# Engineering a nanobody against a CRM domain-containing protein

The target was a CRM domain-containing protein from Thermofilaceae.

Target sequence: MRGGSRLRKLLRLPQGFITARTTSQTMSSSVFQRKDVPVVNVGKKGLDEGVIEEINNILESRGIVKVKLLKNFRETYGLSPEEVAVIISQRLGAEILGVRGFVIAFRKRRAA

Starting nanobody, numbered sequentially rather than by an antibody scheme: QVQLVESGGGLVQPGGSLRLSCAASGSPIRHYTLGWYRQAPGEQRESVASMDPFGGTKYADSVKGRFTISRDNAKNTVALQMNSLKPEDTAVYYCHASRVRSLTRFNYWGQGTQVTVSS

Predicted starting complex, target first:
Amino acid sequence: MRGGSRLRKLLRLPQGFITARTTSQTMSSSVFQRKDVPVVNVGKKGLDEGVIEEINNILESRGIVKVKLLKNFRETYGLSPEEVAVIISQRLGAEILGVRGFVIAFRKRRAA
Amino acid sequence: QVQLVESGGGLVQPGGSLRLSCAASGSPIRHYTLGWYRQAPGEQRESVASMDPFGGTKYADSVKGRFTISRDNAKNTVALQMNSLKPEDTAVYYCHASRVRSLTRFNYWGQGTQVTVSS
């Protein structure tokens, strides 16, 4: 409940170009237990074009993805998982389902 | 925690160029999403350009191809190169930095610099 909903509320702040609305409740917590959700590992190269494209391709084909921030990513960049979640959401228009540890779950944003 | 000071505004003729610069102090900017906003009289403040910590950029449709945002983490600066300026680009331009920490978004604004595009 807290991680996903709180991050989505942060995206709703009046920041001009940051205007994302997400609907995440207790269901987002269960996504981290599912073994059928694809996982993209993010290492030292960070959020390069290839990693972003891989995440986007999975979102388009499967509708859901987990992003795991590896130890070398965390040591290299020093960003919190919440900060990275917001950055990825803004780049791809993806809905943040939640954060657990250093794993972030995203869902494809539904059409209006 | 971060203080932002813009410079480089002024009067320029249509078709001209200006380069805005924003000096940051108090914290390194490498972890911040940086941006430029503008506000014309009687209008709401609008996003012009932004760059996240990994270099991803976004631009307002009205400035794409004409404006370029850049950052220099070593000098702790962010810039906006504005080419092919039009009268509708006339506004006060604000440097902006934001960061999410502990599920809270922190926003920092400069005082603004006037850009006037007129014959």

All structures and binding effects described here were computed, and none should be taken as an experimental finding.

## Contacts across the CDR loops

The first mutant changed the nanobody's S to V at position 50 and P to K at position 53, both in CDR2. The pair was predicted to impair binding severely. S50 had made no lasting contact, whereas P53 had rested against target L79 and I87, and the mutant could not be placed reliably. A flexible, charged lysine probably suited that hydrophobic surface poorly, although its effect was not isolated.

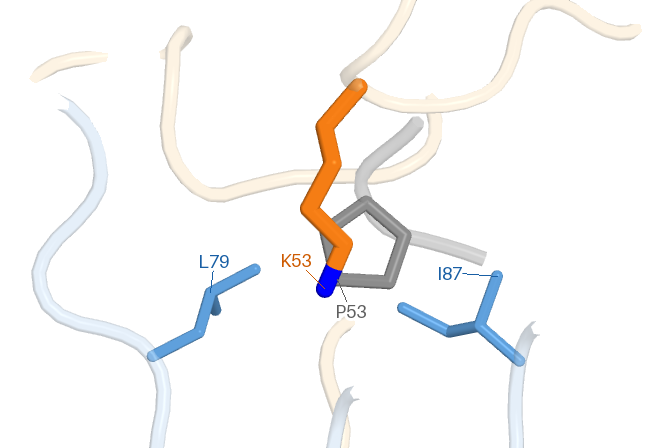
P to K at position 53 is shown with target L79 and I87, with the old side chain gray, the new one orange and target residues blue. The close-ups each come from a single predicted structure, whose polar contacts are dashed; the description keeps to bonds found in a majority of the models.

In CDR3, V to K at position 100 was expected to reduce affinity greatly. Valine had lain against target E83, and with lysine no dependable binding mode emerged. Despite the nearby negative charge, the site apparently accommodated a compact side chain better than a long, positive one.

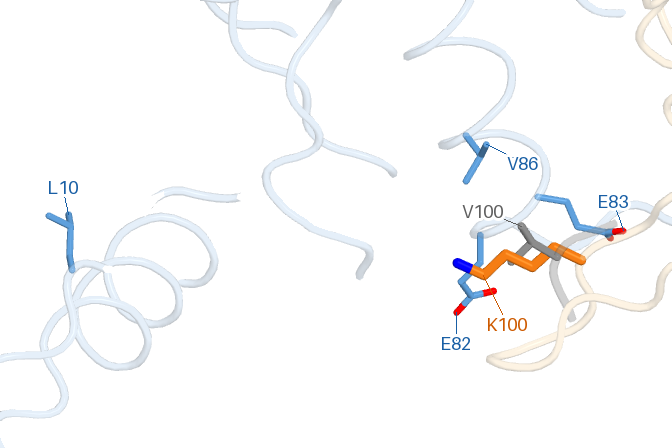
V to K at position 100 is shown with target L10, E82, E83 and V86.

Combining H to Y at position 31 with S to R at position 102 was predicted to improve binding. In CDR1, histidine had hydrogen-bonded to the backbone of target Y77 and touched L79; tyrosine gave up that bond and lay against target G78 and L79. Neither residue at CDR3 position 102 made steady contact. The larger ring may have covered the target loop better, but the gain belonged to the pair, and this mutant became the current lead.

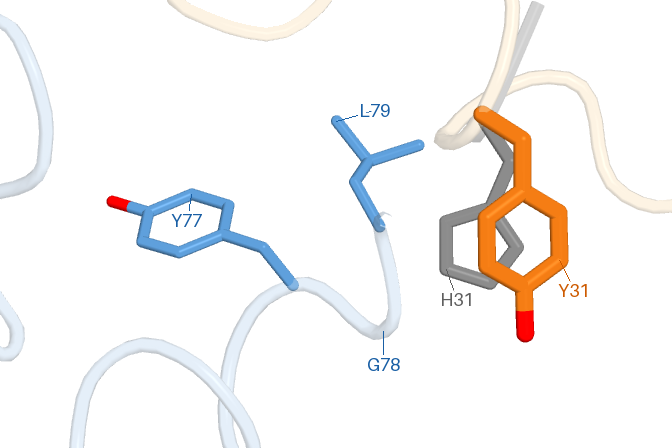
H to Y at position 31 is shown with target Y77, G78 and L79.

The next mutant carried Y to L at position 31, F to V at position 54 and R to K at position 101, and was expected to reduce affinity sharply. No convincing complex formed. Binder Y31 had covered target G78 and L79, while binder R101 had only grazed target E83. The nanobody's F54 had occupied a largely hydrophobic pocket lined by target G46, L47, F73, Y77, L79 and I87, which valine was plausibly too small to fill.

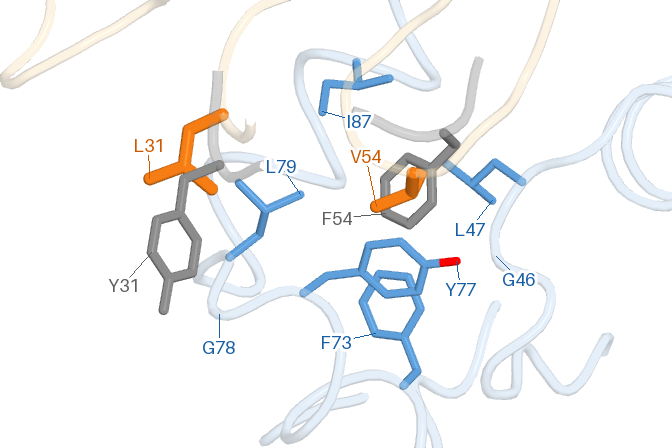
F to V at position 54 and Y to L at position 31 appear with target residues including L47, F73, Y77 and L79.

## Around target R91 and E83

Substituting D to N at position 52 and N to L at position 107 was predicted to impair binding greatly. Binder D52 had formed a salt bridge with target R91 and leaned on I87, while binder N107 had touched target Q15. The mutant's placement was uncertain. Asparagine has roughly the shape of aspartate without its charge, so loss of the bridge was a likely contributor.

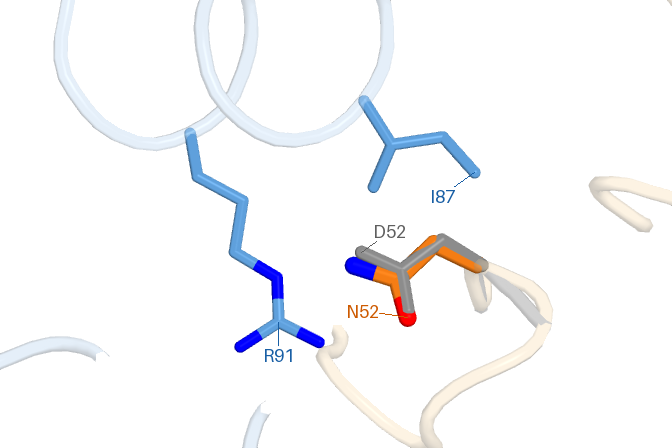
D to N at position 52 is overlaid on the lead's pose beside target I87 and R91.

On its own, R to S at position 99 was expected to reduce affinity markedly. Arginine had both lain against target E83 and formed a salt bridge with it; serine scarcely reached it. The nanobody shifted, and its V100 gained a backbone hydrogen bond to target E83. That bond evidently could not replace a long, positively charged side chain.

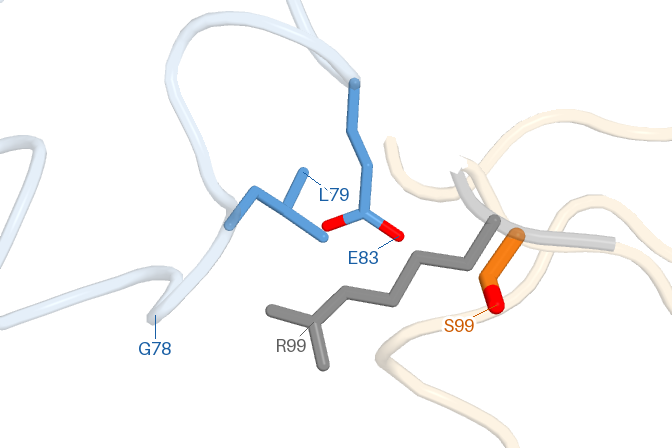
R to S at position 99 is shown with target G78, L79 and E83.

The single substitution G to S at position 56 was predicted to impair binding strongly. Glycine had only brushed target R91, whereas serine pressed against it. Meanwhile, binder D52 lost contact with target I87, and binder K58 lost its hydrogen bond to the backbone of target Q90. Even a small side chain seemed to disturb CDR2, through crowding or by restricting a backbone that needed glycine's freedom.

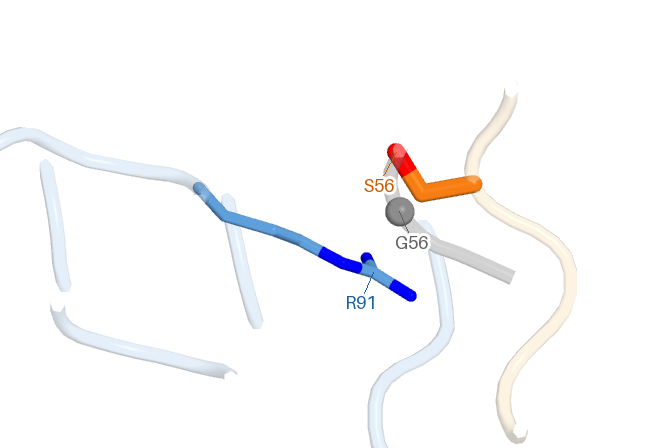
G to S at position 56 is shown beside target R91.

## CDR3 and the hydrophobic surfaces

Together, Y to I at position 31, P to R at position 53 and L to V at position 103 were expected to reduce affinity greatly. The mutant had no well-defined pose. In the current lead, L103 lacked a steady partner, but Y31 and P53 both met target L79. As with lysine earlier, a charge at position 53 may have been unwelcome on that nonpolar surface.

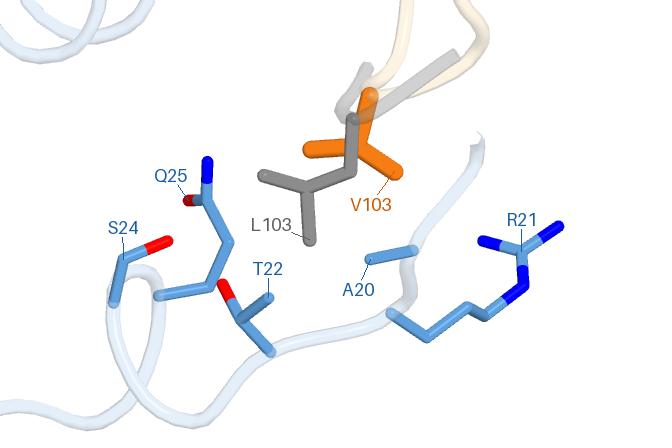
L to V at position 103 is overlaid on the lead's pose with target A20, R21, T22, S24 and Q25.

A mutant with Y to F at position 31, L to I at position 103 and R to K at position 105 was predicted to impair binding. Phenylalanine kept target L79 but not G78, and position 103 remained unengaged. Lysine met target G16, whereas arginine had skimmed V86 and Q90. As the pose moved, binder F54 lost target G46 and binder R99 lost its packing against target E83. Conservative substitutions thus appeared able to loosen contacts elsewhere.

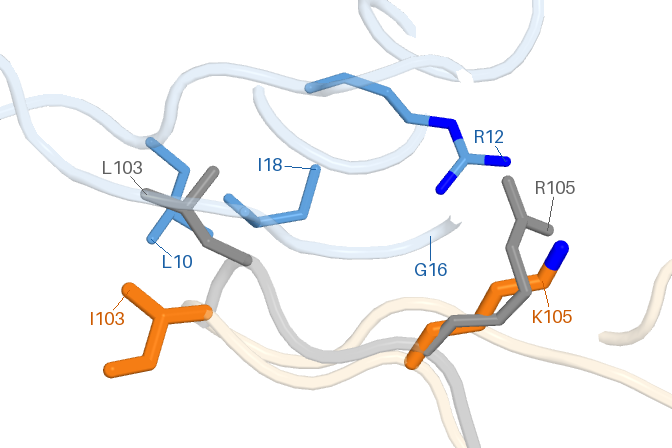
L to I at position 103 and R to K at position 105 appear with target L10, R12, G16 and I18, with the old binder overlaid on the new pose.

Pairing V to E at position 100 with R to F at position 105 was expected to reduce affinity severely. Valine had sat against target V86, which arginine had touched only lightly, and no reliable complex remained. Glutamate may have been disfavored by that nonpolar neighbor or repelled by target E83. The phenylalanine's contribution could not be separated.

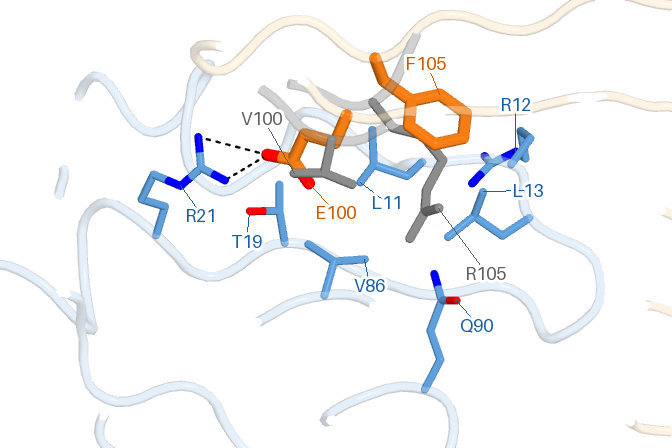
V to E at position 100 and R to F at position 105 appear with target residues including L13, V86 and Q90.

In CDR2, P to G at position 53 with F to Y at position 54 was predicted to impair binding greatly. Both original residues had contacted target L79 and I87, and the mutant found no settled position. Glycine could have loosened the loop, while tyrosine could have forced a polar hydroxyl into the hydrophobic pocket.

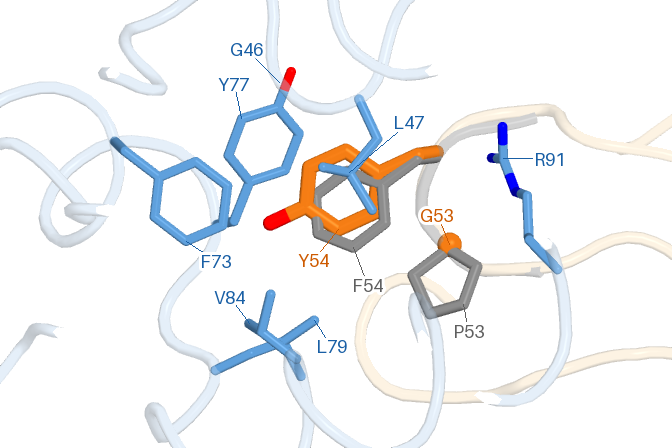
F to Y at position 54 and P to G at position 53 are overlaid on the lead's pose with target residues including L47, F73, Y77 and L79.

By itself, R to W at position 105 was expected to enhance affinity. Where arginine had hardly reached target V86 and Q90, tryptophan settled against target L10, Q15 and V86 in an adjusted pose. Its broad indole ring probably buried nonpolar surface that arginine had left uncovered. Tryptophan joined Y31 and R102 in the current lead.

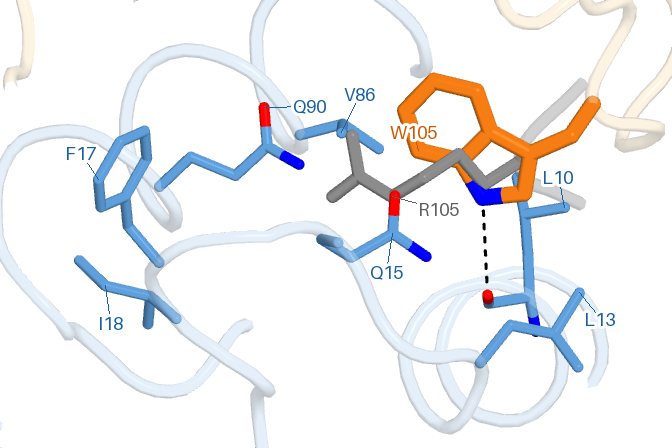
R to W at position 105 is shown with target residues including L10, L13, Q15 and V86.

Introducing Y to I at position 31 and W to Y at position 105 was predicted to impair binding sharply. Isoleucine preserved the contact with target L79, but the new tyrosine met only target L13 in place of L10, Q15 and V86. Binder R99 also lost its packing against target E83. The smaller ring may have been unable to span the patch, although isoleucine could have shared the cost.

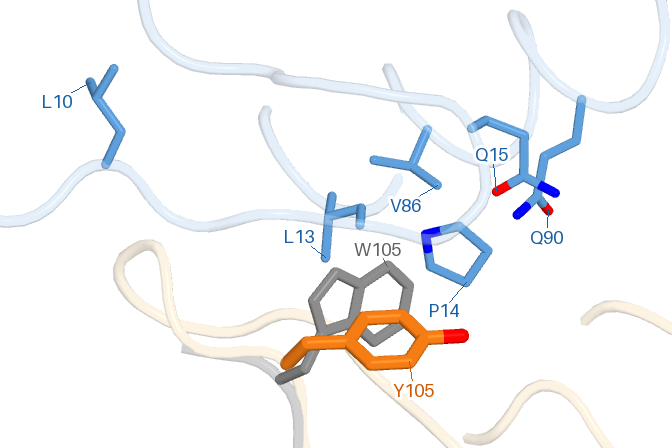
W to Y at position 105 is shown with target residues including L10, L13, Q15 and V86.

Another mutant combined G to S at position 56, R to G at position 102 and W to R at position 105, and was expected to reduce affinity greatly. The nanobody moved, and its restored arginine held none of the tryptophan's contacts. Serine again pressed on target R91, while binder position 102 stayed free. The result agreed with the single substitutions, which had favored glycine at 56 and tryptophan at 105.

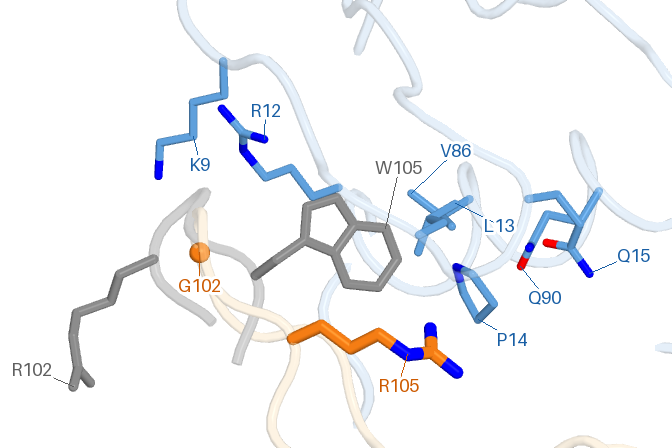
W to R at position 105 and R to G at position 102 appear with target residues including L13, Q15, V86 and Q90.

## The CDR2 pocket and the interface rim

Changing F to H at position 54 was predicted to impair binding severely. Phenylalanine had filled the pocket around target L47, F73 and I87 and made a backbone hydrogen bond to target R91; histidine yielded no trustworthy pose. Taken with the valine and tyrosine mutants, this isolated substitution suggested a need for a large, wholly nonpolar ring.

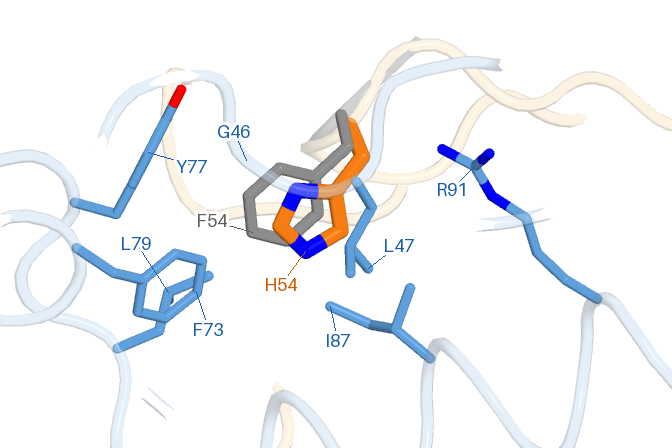
F to H at position 54 is overlaid on the lead's pose with target residues including L47, F73, I87 and R91.

The combination of D to S at position 52, R to Q at position 99 and T to A at position 104 was expected to reduce affinity strongly. Threonine had merely grazed target L10, but the other two residues had formed salt bridges with target R91 and E83. Their neutral replacements could not do so, which probably explained the lack of a credible complex.

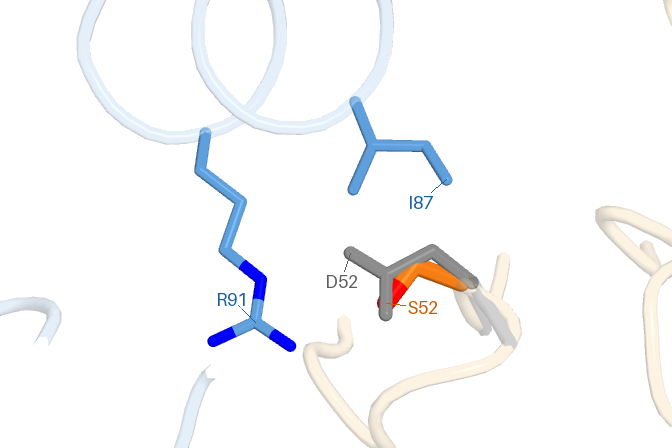
D to S at position 52 is overlaid on the lead's pose beside target I87 and R91.

A mutant bearing G to R at position 55, L to G at position 103 and F to V at position 106 was predicted to improve binding. Arginine, like glycine, only brushed target R91, and binder position 106 had no steady partner before or after. Removing the leucine gave up contacts with target R6 and E82, while binder R99 lost its packing against target E83 but kept the salt bridge. These contacts did not explain the gain. All three substitutions entered the current lead.

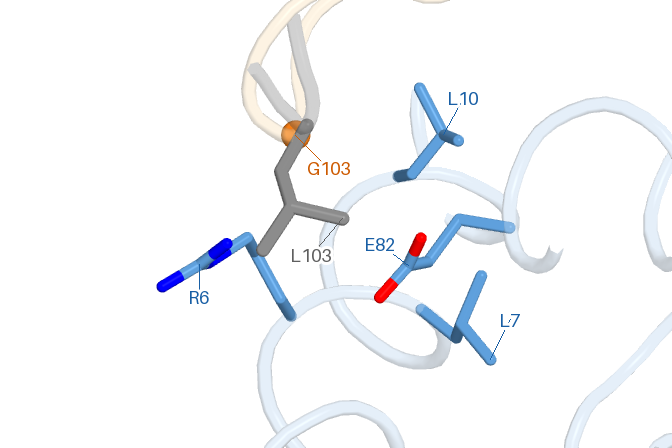
L to G at position 103 is shown with target R6, L7, L10 and E82.

Next, S to F at position 50, R to H at position 55 and G to K at position 103 were expected to reduce affinity markedly. In a shifted pose, phenylalanine reached target L10 and L11, where serine had made no contact. Histidine remained at the fringe of target R91, and lysine made glancing contact with target I18 and E82. The added bulk may have displaced the nanobody, but the contacts revealed no clear cause.

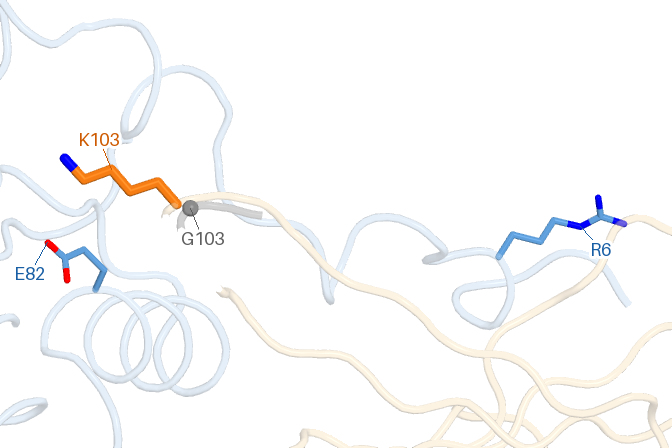
G to K at position 103 is shown with target R6 and E82.

Joining G to R at position 56 with R to V at position 99 was predicted to impair binding greatly. Glycine had lain close to target R91, the original arginine had paired with target E83, and the mutant could not be positioned with confidence. Crowding in CDR2 and loss of the salt bridge were both plausible causes, consistent with the serine mutants at these positions.

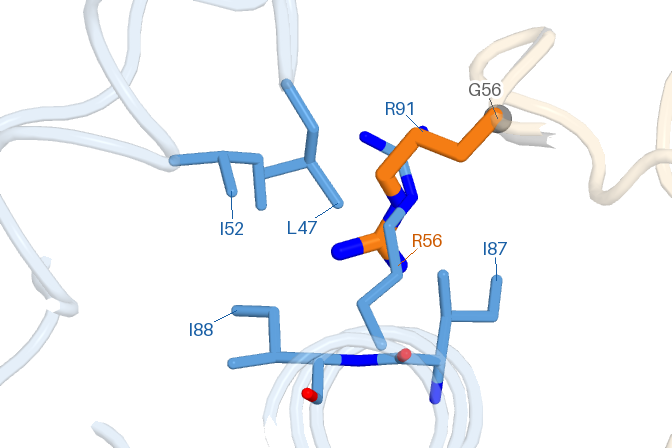
G to R at position 56 is overlaid on the lead's pose with target L47, I52, I87, I88 and R91.

## The whole interface

The best design carried H to Y at position 31, G to R at position 55, S to R at position 102, L to G at position 103, R to W at position 105 and F to V at position 106. Together they were predicted to improve binding greatly over the starting nanobody, and the interface was modelled with confidence.

Final nanobody: QVQLVESGGGLVQPGGSLRLSCAASGSPIRYYTLGWYRQAPGEQRESVASMDPFRGTKYADSVKGRFTISRDNAKNTVALQMNSLKPEDTAVYYCHASRVRRGTWVNYWGQGTQVTVSS

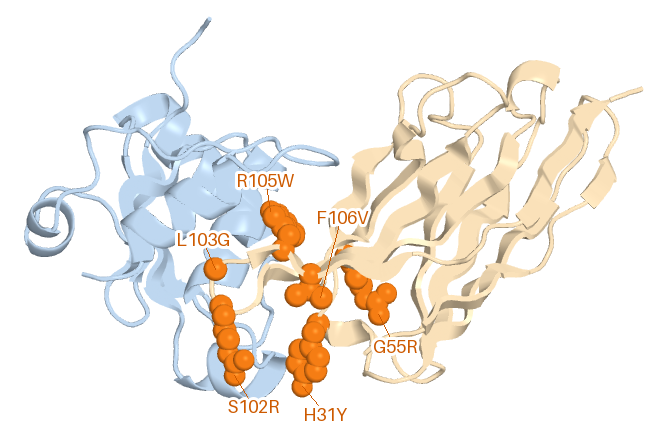
The final complex is shown with the target pale blue, the binder pale orange and side chains that differ from the start as orange spheres.

The predictions favored a binder with a hydrophobic center flanked by complementary charges. At the center, binder F54 filled the pocket formed by target G46, L47, F73, Y77, L79 and I87. Binder P53 lay alongside it, and binder Y31 covered target G78 and L79. On the flanks, the acidic binder D52 paired with target R91, the basic binder R99 paired with target E83, and binder K58 hydrogen-bonded to the backbone of target Q90.

A second nonpolar patch, made of target L10, L13 and V86, favored a broad tryptophan at binder position 105 and a compact valine at 100. Tryptophan was the only retained substitution whose predicted benefit was isolated. Those at positions 55, 102, 103 and 106 made little or no contact, so their individual value remained unknown.

The clearest things to avoid, each predicted to impair binding on its own, were histidine at binder position 54, serine at 56 or 99, and lysine at 100. Combined mutants argued more tentatively against neutralizing D52, replacing P53 or Y31, and enlarging S50. Overall, the predictions favored keeping both salt bridges, leaving glycine at position 56 and matching each hydrophobic patch with an aromatic ring of suitable size.